User: The target is a DUF448 domain-containing protein from Cellulomonadaceae, possibly just one domain of it: MSTHVPIRSCVGCRTKDRRSALVRLVIDHRSDDHPVVTVDRSACAPGRGVWVHEHPRCLDRALTTRAFPRGLRTTRAVDLSQVTEWLHTIRR

The starting binder is an antibody Fv, numbered sequentially along each chain: VH: QVQLVQSGAEVKKPGASVKVSCKASGYSFKYYAMGWFRQAPGQGLEWIGDIQIEVGITNYNEIFKGKATMTADTSTNTAYMELSSLRSEDTAVYYCSRRTNNNSLDYWGQGTLVTVSS VL: DIQMTQRPDSLSASVGDRVTMSCKSSQSLYDDFIFGDELTWYQQKPGQPPKLLIYWADTRESGVPDRFSGSGSGTDFTFTISSLQPEDIATYYCQNATYLHLTFGQGTKVEIK

Here is the predicted structure of the unmutated complex.
Amino acid sequence: MSTHVPIRSCVGCRTKDRRSALVRLVIDHRSDDHPVVTVDRSACAPGRGVWVHEHPRCLDRALTTRAFPRGLRTTRAVDLSQVTEWLHTIRR
Amino acid sequence: QVQLVQSGAEVKKPGASVKVSCKASGYSFKYYAMGWFRQAPGQGLEWIGDIQIEVGITNYNEIFKGKATMTADTSTNTAYMELSSLRSEDTAVYYCSRRTNNNSLDYWGQGTLVTVSS
Amino acid sequence: DIQMTQRPDSLSASVGDRVTMSCKSSQSLYDDFIFGDELTWYQQKPGQPPKLLIYWADTRESGVPDRFSGSGSGTDFTFTISSLQPEDIATYYCQNATYLHLTFGQGTKVEIK
């Protein structure tokens, strides 16, 4: 058993958890208009990331507080449609 | 060039309603939040609420719940704030402002004076 | 809600003076997700809307003269005009930028002697 377990904070509920219990989001700059906040399930995408529990309450709180763009430290507009679709999916 | 142009001054009697518009240009309106504030003569700034247009989330200062209603029309890039049941203490300059992702207010409308008097 | 208290309420200074004012918050504005303090400063001249000067406690907005600066962390913040100019007559506001409820301090009015 590892004596070193990576810990991250959920941007929704602001509690700490093992990194393995959280889902990473990053900014995808492929769009030429607005960067897209993208779910990075492999946690391998380059750049700054934020972490969230895959739970409706945590995603809803993160959207309400704009925690994704705040935690990614971007002042420019971002497209959140992947996150809202994700929330729709897990509420079913 | 980011620009927020508000509707003109209004004079209202107590009990009436007013709807202030804020037309945005020069940026992608849908992907920012719009905040609403007021400033009574000689006073500081008071937050009324904001609307996150893309996701359809509104947040109101508790003292304005049931009194203020914020909407947005993406086809005209215009945000609206309606204030109901006006009283003389609602006399103020009303501002719209673009809220950035760090919650700073980087562009402001010119202000709309709403005067409530009998 | 986080309450923002500014000191002094007003001040009077000569052209060329160094001017400082403080802003205190009822809770820390430090956010460990961004590793920074979410405190913003605005200038408001009579008859005009507020103008953004400083965000993240110490970062100047583009086009803002370098005589304007911000400092501090946690609950205690300072705004400085290094050499007061006649056009700097205004009321200066700090703003909590950490949460949905965007609270402002009551303002510090700056006048020329």

Where do they meet?

Expert: The heavy chain covers target His34 and much of the helix and loop stretch from Leu63 to Thr84. The light chain faces target Val11, Arg14, Arg70 and Arg73. All structures and binding changes here are computed by a model, not measured. Each trial is compared with the reference, the best design so far.

User: The first trial pairs heavy-chain Asn102 to Thr with light-chain Leu100 to His. The asparagine grazes target Thr75, and the leucine rests on target Thr64. Could this give a tighter hold?

Expert: No, a looser hold is predicted. No reliable pose emerges, so the new contacts are unknown and neither mutation can be singled out.

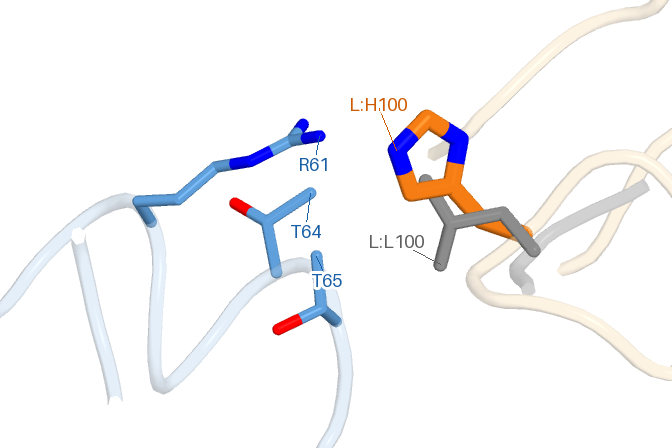
Light-chain Leu100 to His near target Arg61, Thr64 and Thr65, with the old side chain gray, the new one orange and target residues blue. Throughout, dashed lines are the polar contacts of just the one model drawn; a bond that most other predictions lack is treated as absent in the text.

User: Next are heavy-chain Asn101 to Ile and light-chain Thr98 to Gln. Asn101 hydrogen-bonds to target Arg66 and the backbone of Thr74 and Arg76, while the Thr98 backbone bonds to target Arg70. How does this variant fare?

Expert: It fares worse in the prediction, with an uncertain pose. Isoleucine cannot make asparagine's side-chain hydrogen bonds, a plausible cost, though the glutamine may also contribute.

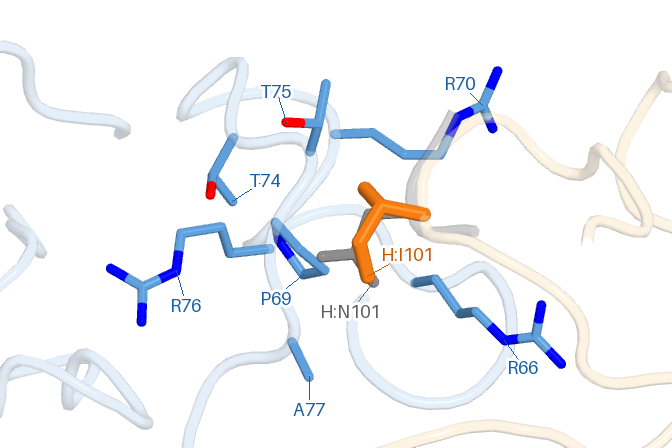
Heavy-chain Asn101 to Ile beside target Arg66, Pro69 and Thr74 to Ala77.

User: Heavy-chain Tyr31 lies against target His34, Ala77 and Asp79, and light-chain Asp32 brushes target Arg14. Is binding better after Tyr31 to Leu with Asp32 to Met, or not?

Expert: Not better; predicted binding is about unchanged, and the reference stays. Leucine keeps the tyrosine's partners, while methionine only skims target Ser9 and Arg14. A ring seems dispensable at heavy-chain position 31.

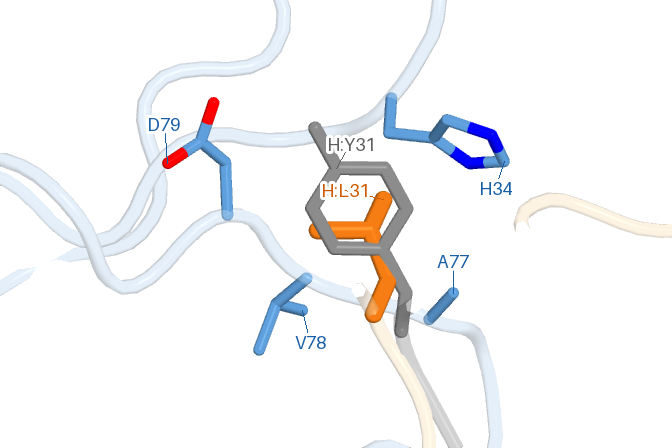
Heavy-chain Tyr31 to Leu beside target His34, Ala77 and Asp79.

User: Take heavy-chain Tyr31 to Thr alone, at that same patch. Would you tag it better, worse or tie?

Expert: Worse, by a large predicted margin, and without a dependable pose. Threonine is shorter and more polar than leucine, so it probably cannot cover the patch.

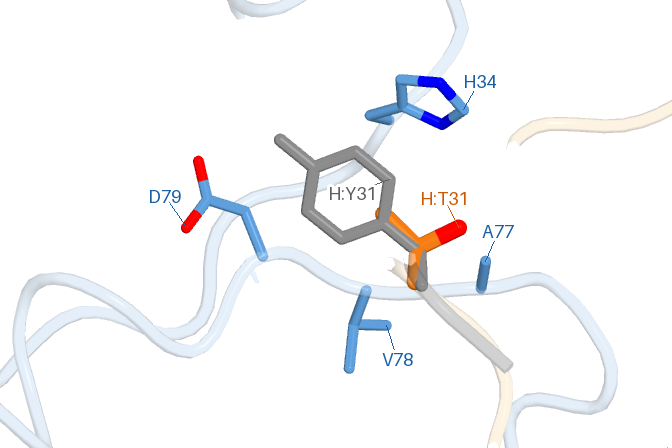
Heavy-chain Tyr31 to Thr beside target His34, Ala77 and Asp79.

User: Light-chain Phe33 sits against target Ser9, Val11 and Arg14. Is Phe33 to His expected to increase affinity?

Expert: No; a decrease is expected, and the pose is unresolved. Histidine keeps a ring but is more polar, which suggests that hydrophobic character matters beside target Val11.

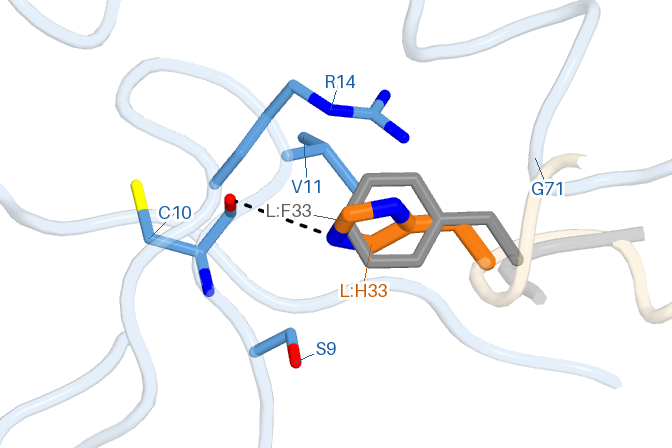
Light-chain Phe33 to His near target Ser9, Val11 and Arg14.

User: Could light-chain Leu100 to Tyr, replacing the leucine on target Thr64, tighten the hold?

Expert: No, the modelled hold is looser, with no trustworthy pose. Both rings tried here accompany a loss, so space may be limited, although histidine came with another mutation.

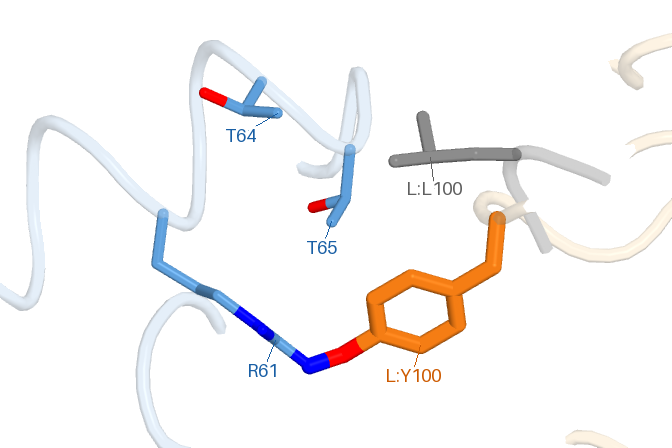
Light-chain Leu100 to Tyr near target Arg61, Thr64 and Thr65.

User: Heavy-chain Arg99, at the base of CDR-H3, has no steady contact with the target. How does Arg99 to Ser fare?

Expert: It fares far better in the prediction and becomes the reference. The serine hydrogen-bonds to target Arg66, as do heavy-chain Asn103 and the heavy-chain Thr100 backbone, while heavy-chain Gln52 gives up its bond to it. Removing a bulky positive side chain probably lets the target's arginine settle against the loop.

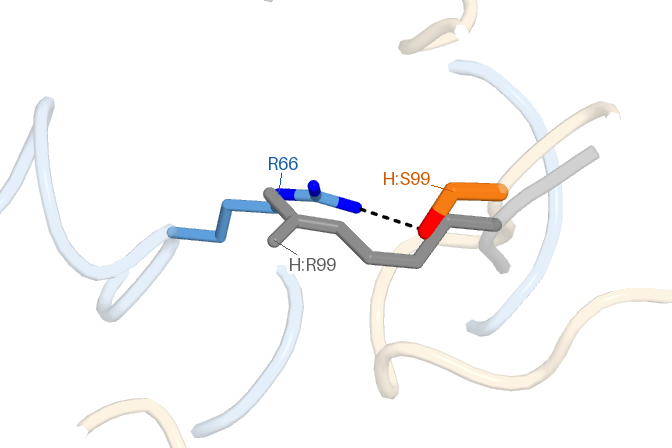
Heavy-chain Arg99 to Ser beside target Arg66.

User: Heavy-chain Glu54 bonds to the backbone of target Leu80 and Ser81 and lies close to target Asp79. Is binding better after Glu54 to Gln, or not?

Expert: Better, yes, as modelled, and the mutation is carried forward. Glutamine bonds to the backbone of target Val78 and Leu80 and still lies against Asp79. The neutral amide likely relieves repulsion between negative charges, and it can donate hydrogen bonds as well as accept them.

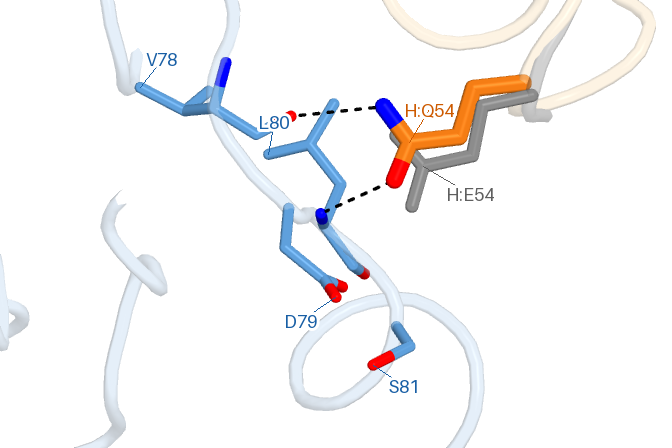
Heavy-chain Glu54 to Gln beside target Val78 to Ser81.

User: In this reference, light-chain Phe33 touches target Ser9 and Arg14, and light-chain Tyr99 touches target Arg14 and Thr65. Is Phe33 to Leu with Tyr99 to Pro better, worse or a tie?

Expert: Better, by prediction, so both join the reference. Leucine nestles against target Val11, Ala67, Arg70 and Gly71, and proline against target Thr65 and Arg70. Light-chain Asp32 gains a salt bridge to target Arg14, perhaps because the departing rings free that arginine. The gain belongs to the pair.

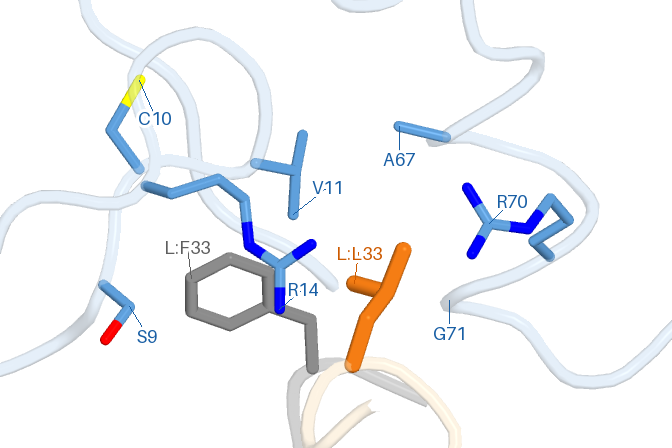
Light-chain Phe33 to Leu among target Val11, Arg14, Ala67, Arg70 and Gly71.

User: Heavy-chain Tyr31 now contacts target His34 and Asp79. Is Tyr31 to Phe expected to raise affinity?

Expert: No; little change is expected, and tyrosine stays. Phenylalanine keeps the same contacts, so the hydroxyl appears unimportant. Given the leucine and threonine results, hydrophobic bulk seems to be what counts.

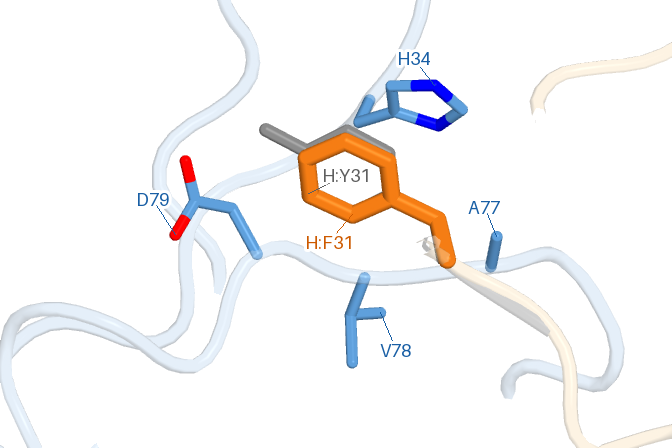
Heavy-chain Tyr31 to Phe beside target His34 and Asp79.

User: Could light-chain Leu33 to Ile give a tighter hold? The leucine touches target Val11, Ala67, Arg70 and Gly71.

Expert: No, the predicted hold stays similar, so leucine remains. Isoleucine shifts to target Ser9 and Arg14, while light-chain Ile34 picks up target Gly71. This region apparently accommodates either aliphatic shape.

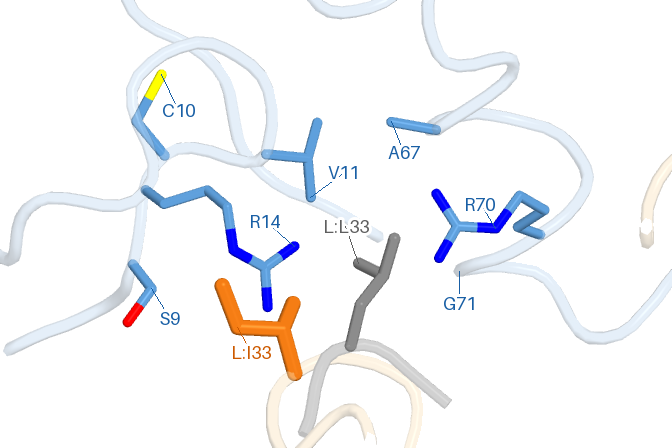
Light-chain Leu33 to Ile among target Ser9, Arg14, Ala67 and Gly71.

User: Heavy-chain Tyr32 rests on target Ala77. How does Tyr32 to Met compare?

Expert: It fares about equally in the model and is not kept. Methionine reaches the same alanine, suggesting that this small nonpolar contact needs no ring.

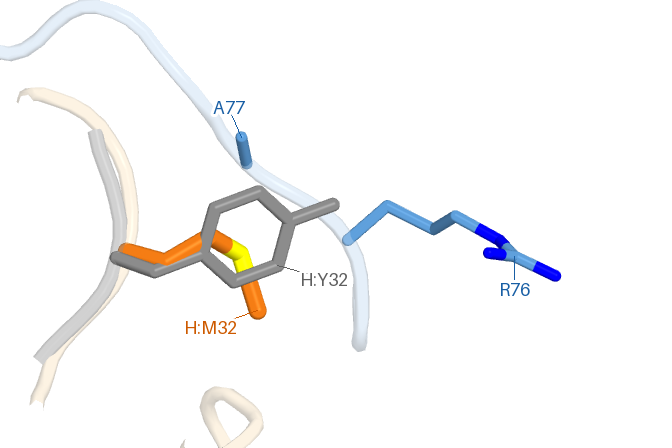
Heavy-chain Tyr32 to Met near target Arg76 and Ala77.

User: Heavy-chain Asn103 hydrogen-bonds to target Arg66, and light-chain Leu33 sits between target Val11 and Arg70. Is binding better after Asn103 to Asp with Leu33 to Ile, or not?

Expert: Not better; computed binding is about level, and neither is kept. Aspartate forms salt bridges with target Arg66 and Arg70, and isoleucine touches target Ser9, Val11 and Arg14. However, heavy-chain Asp50 loses its bridge to Arg66 and light-chain Asp31 its bridge to Arg70. The arginines seem simply to trade partners.

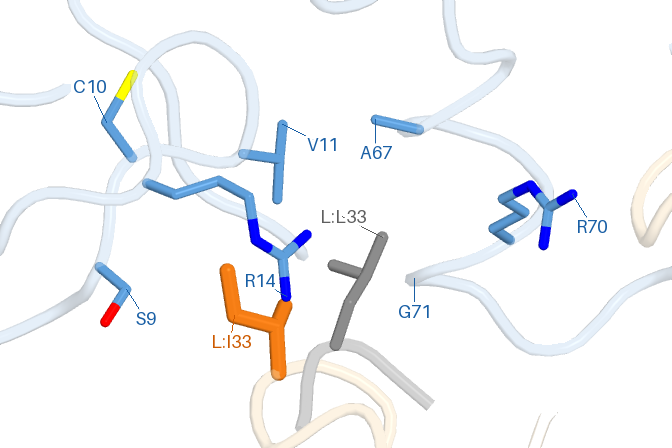
Light-chain Leu33 to Ile near target Ser9, Val11, Arg14 and Arg70.

User: Heavy-chain Ser99 and the heavy-chain Thr100 backbone both bond to target Arg66. Which tag fits Ser99 to Thr with Thr100 to Val: better, worse or tie?

Expert: A predicted tie, leaving the reference unchanged. Threonine only grazes target Arg66, and valine leans on target Thr75 instead. New packing may offset the lost bonds. This also hints that the earlier gain owed more to removing heavy-chain Arg99 than to serine's own bond.

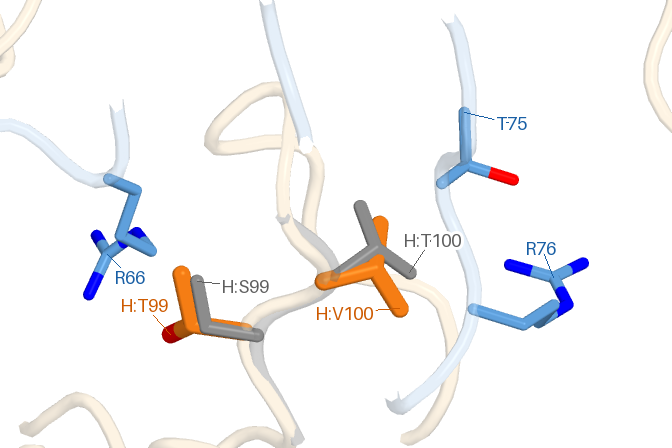
Heavy-chain Ser99 to Thr and Thr100 to Val near target Arg66, Thr75 and Arg76.

User: Heavy-chain Val55 lies on target Leu80 and Thr84, and light-chain Leu33 on target Val11, Ala67, Arg70 and Gly71. Is Val55 to Thr with Leu33 to Phe expected to increase affinity?

Expert: No; a decrease is expected, so both are dropped. Threonine hardly reaches valine's partners, and phenylalanine touches only target Val11 and Arg14. A hydroxyl beside target Leu80 and a poorly seated ring could each be responsible.

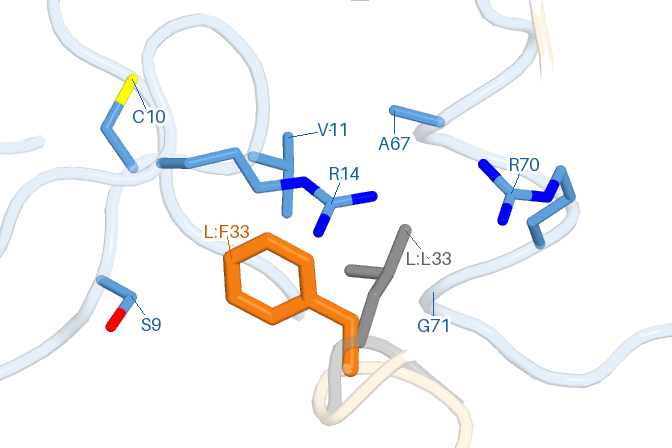
Light-chain Leu33 to Phe among target Val11, Arg14, Ala67, Arg70 and Gly71.

User: Could heavy-chain Asn103 to Asp with light-chain Ala97 to Ser tighten the hold? The asparagine bonds to target Arg66, and the alanine has no stable target contact.

Expert: No, the modelled hold stays similar, and the reference stands. Aspartate again bridges target Arg66 and Arg70, and the serine backbone bonds to Arg70. But light-chain Asp31 and Leu33 both lose their contact with Arg70, so this too looks like an exchange.

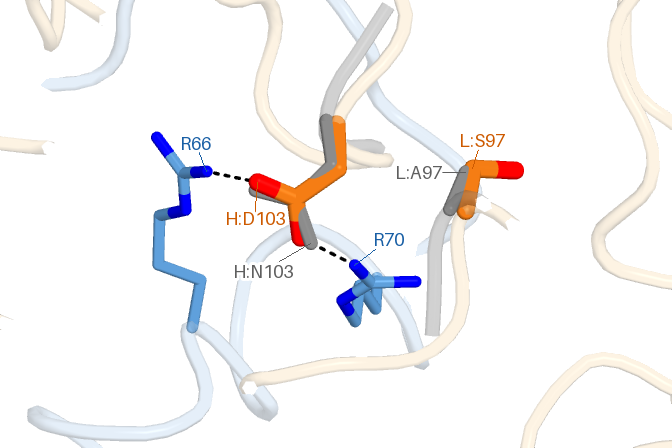
Heavy-chain Asn103 to Asp and light-chain Ala97 to Ser near target Arg66 and Arg70.

User: Which design is best overall?

Expert: The one carrying heavy-chain Arg99 to Ser and Glu54 to Gln, plus light-chain Phe33 to Leu and Tyr99 to Pro. It is predicted to bind far better than the start, with a confidently modelled interface: VH: QVQLVQSGAEVKKPGASVKVSCKASGYSFKYYAMGWFRQAPGQGLEWIGDIQIQVGITNYNEIFKGKATMTADTSTNTAYMELSSLRSEDTAVYYCSRSTNNNSLDYWGQGTLVTVSS VL: DIQMTQRPDSLSASVGDRVTMSCKSSQSLYDDLIFGDELTWYQQKPGQPPKLLIYWADTRESGVPDRFSGSGSGTDFTFTISSLQPEDIATYYCQNATPLHLTFGQGTKVEIK

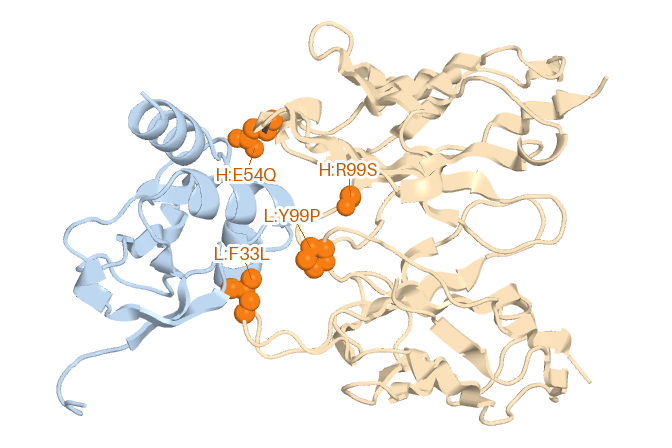
The whole final complex, with the target pale blue, the binder pale orange and side chains that differ from the start as orange spheres.

User: What does this target want from a binder?

Expert: The predictions favor room and polar partners for its arginines. Target Arg66 is met by heavy-chain Asp50, Asn103, the Thr100 backbone and a small, neutral residue at heavy-chain position 99. Target Arg14 and Arg70 pair with acidic side chains from light-chain Asp31, Asp32 and Glu38; another acid at heavy-chain position 103 brings no net gain. The exposed target backbone from Thr74 to Leu80 suits neutral amides, heavy-chain Asn101 and Gln54.

Around these, the predictions favor a sizeable hydrophobic residue at heavy-chain position 31 and leucine or isoleucine at light-chain position 33, alongside light-chain Pro99. Heavy-chain Val55 and light-chain Leu100 look worth keeping, though the valine is changed only in a pair. They argue against a positive charge crowding target Arg66, a negative one beside target Asp79, a short polar residue at heavy-chain position 31, histidine at light-chain position 33 and a bulky ring at light-chain position 100.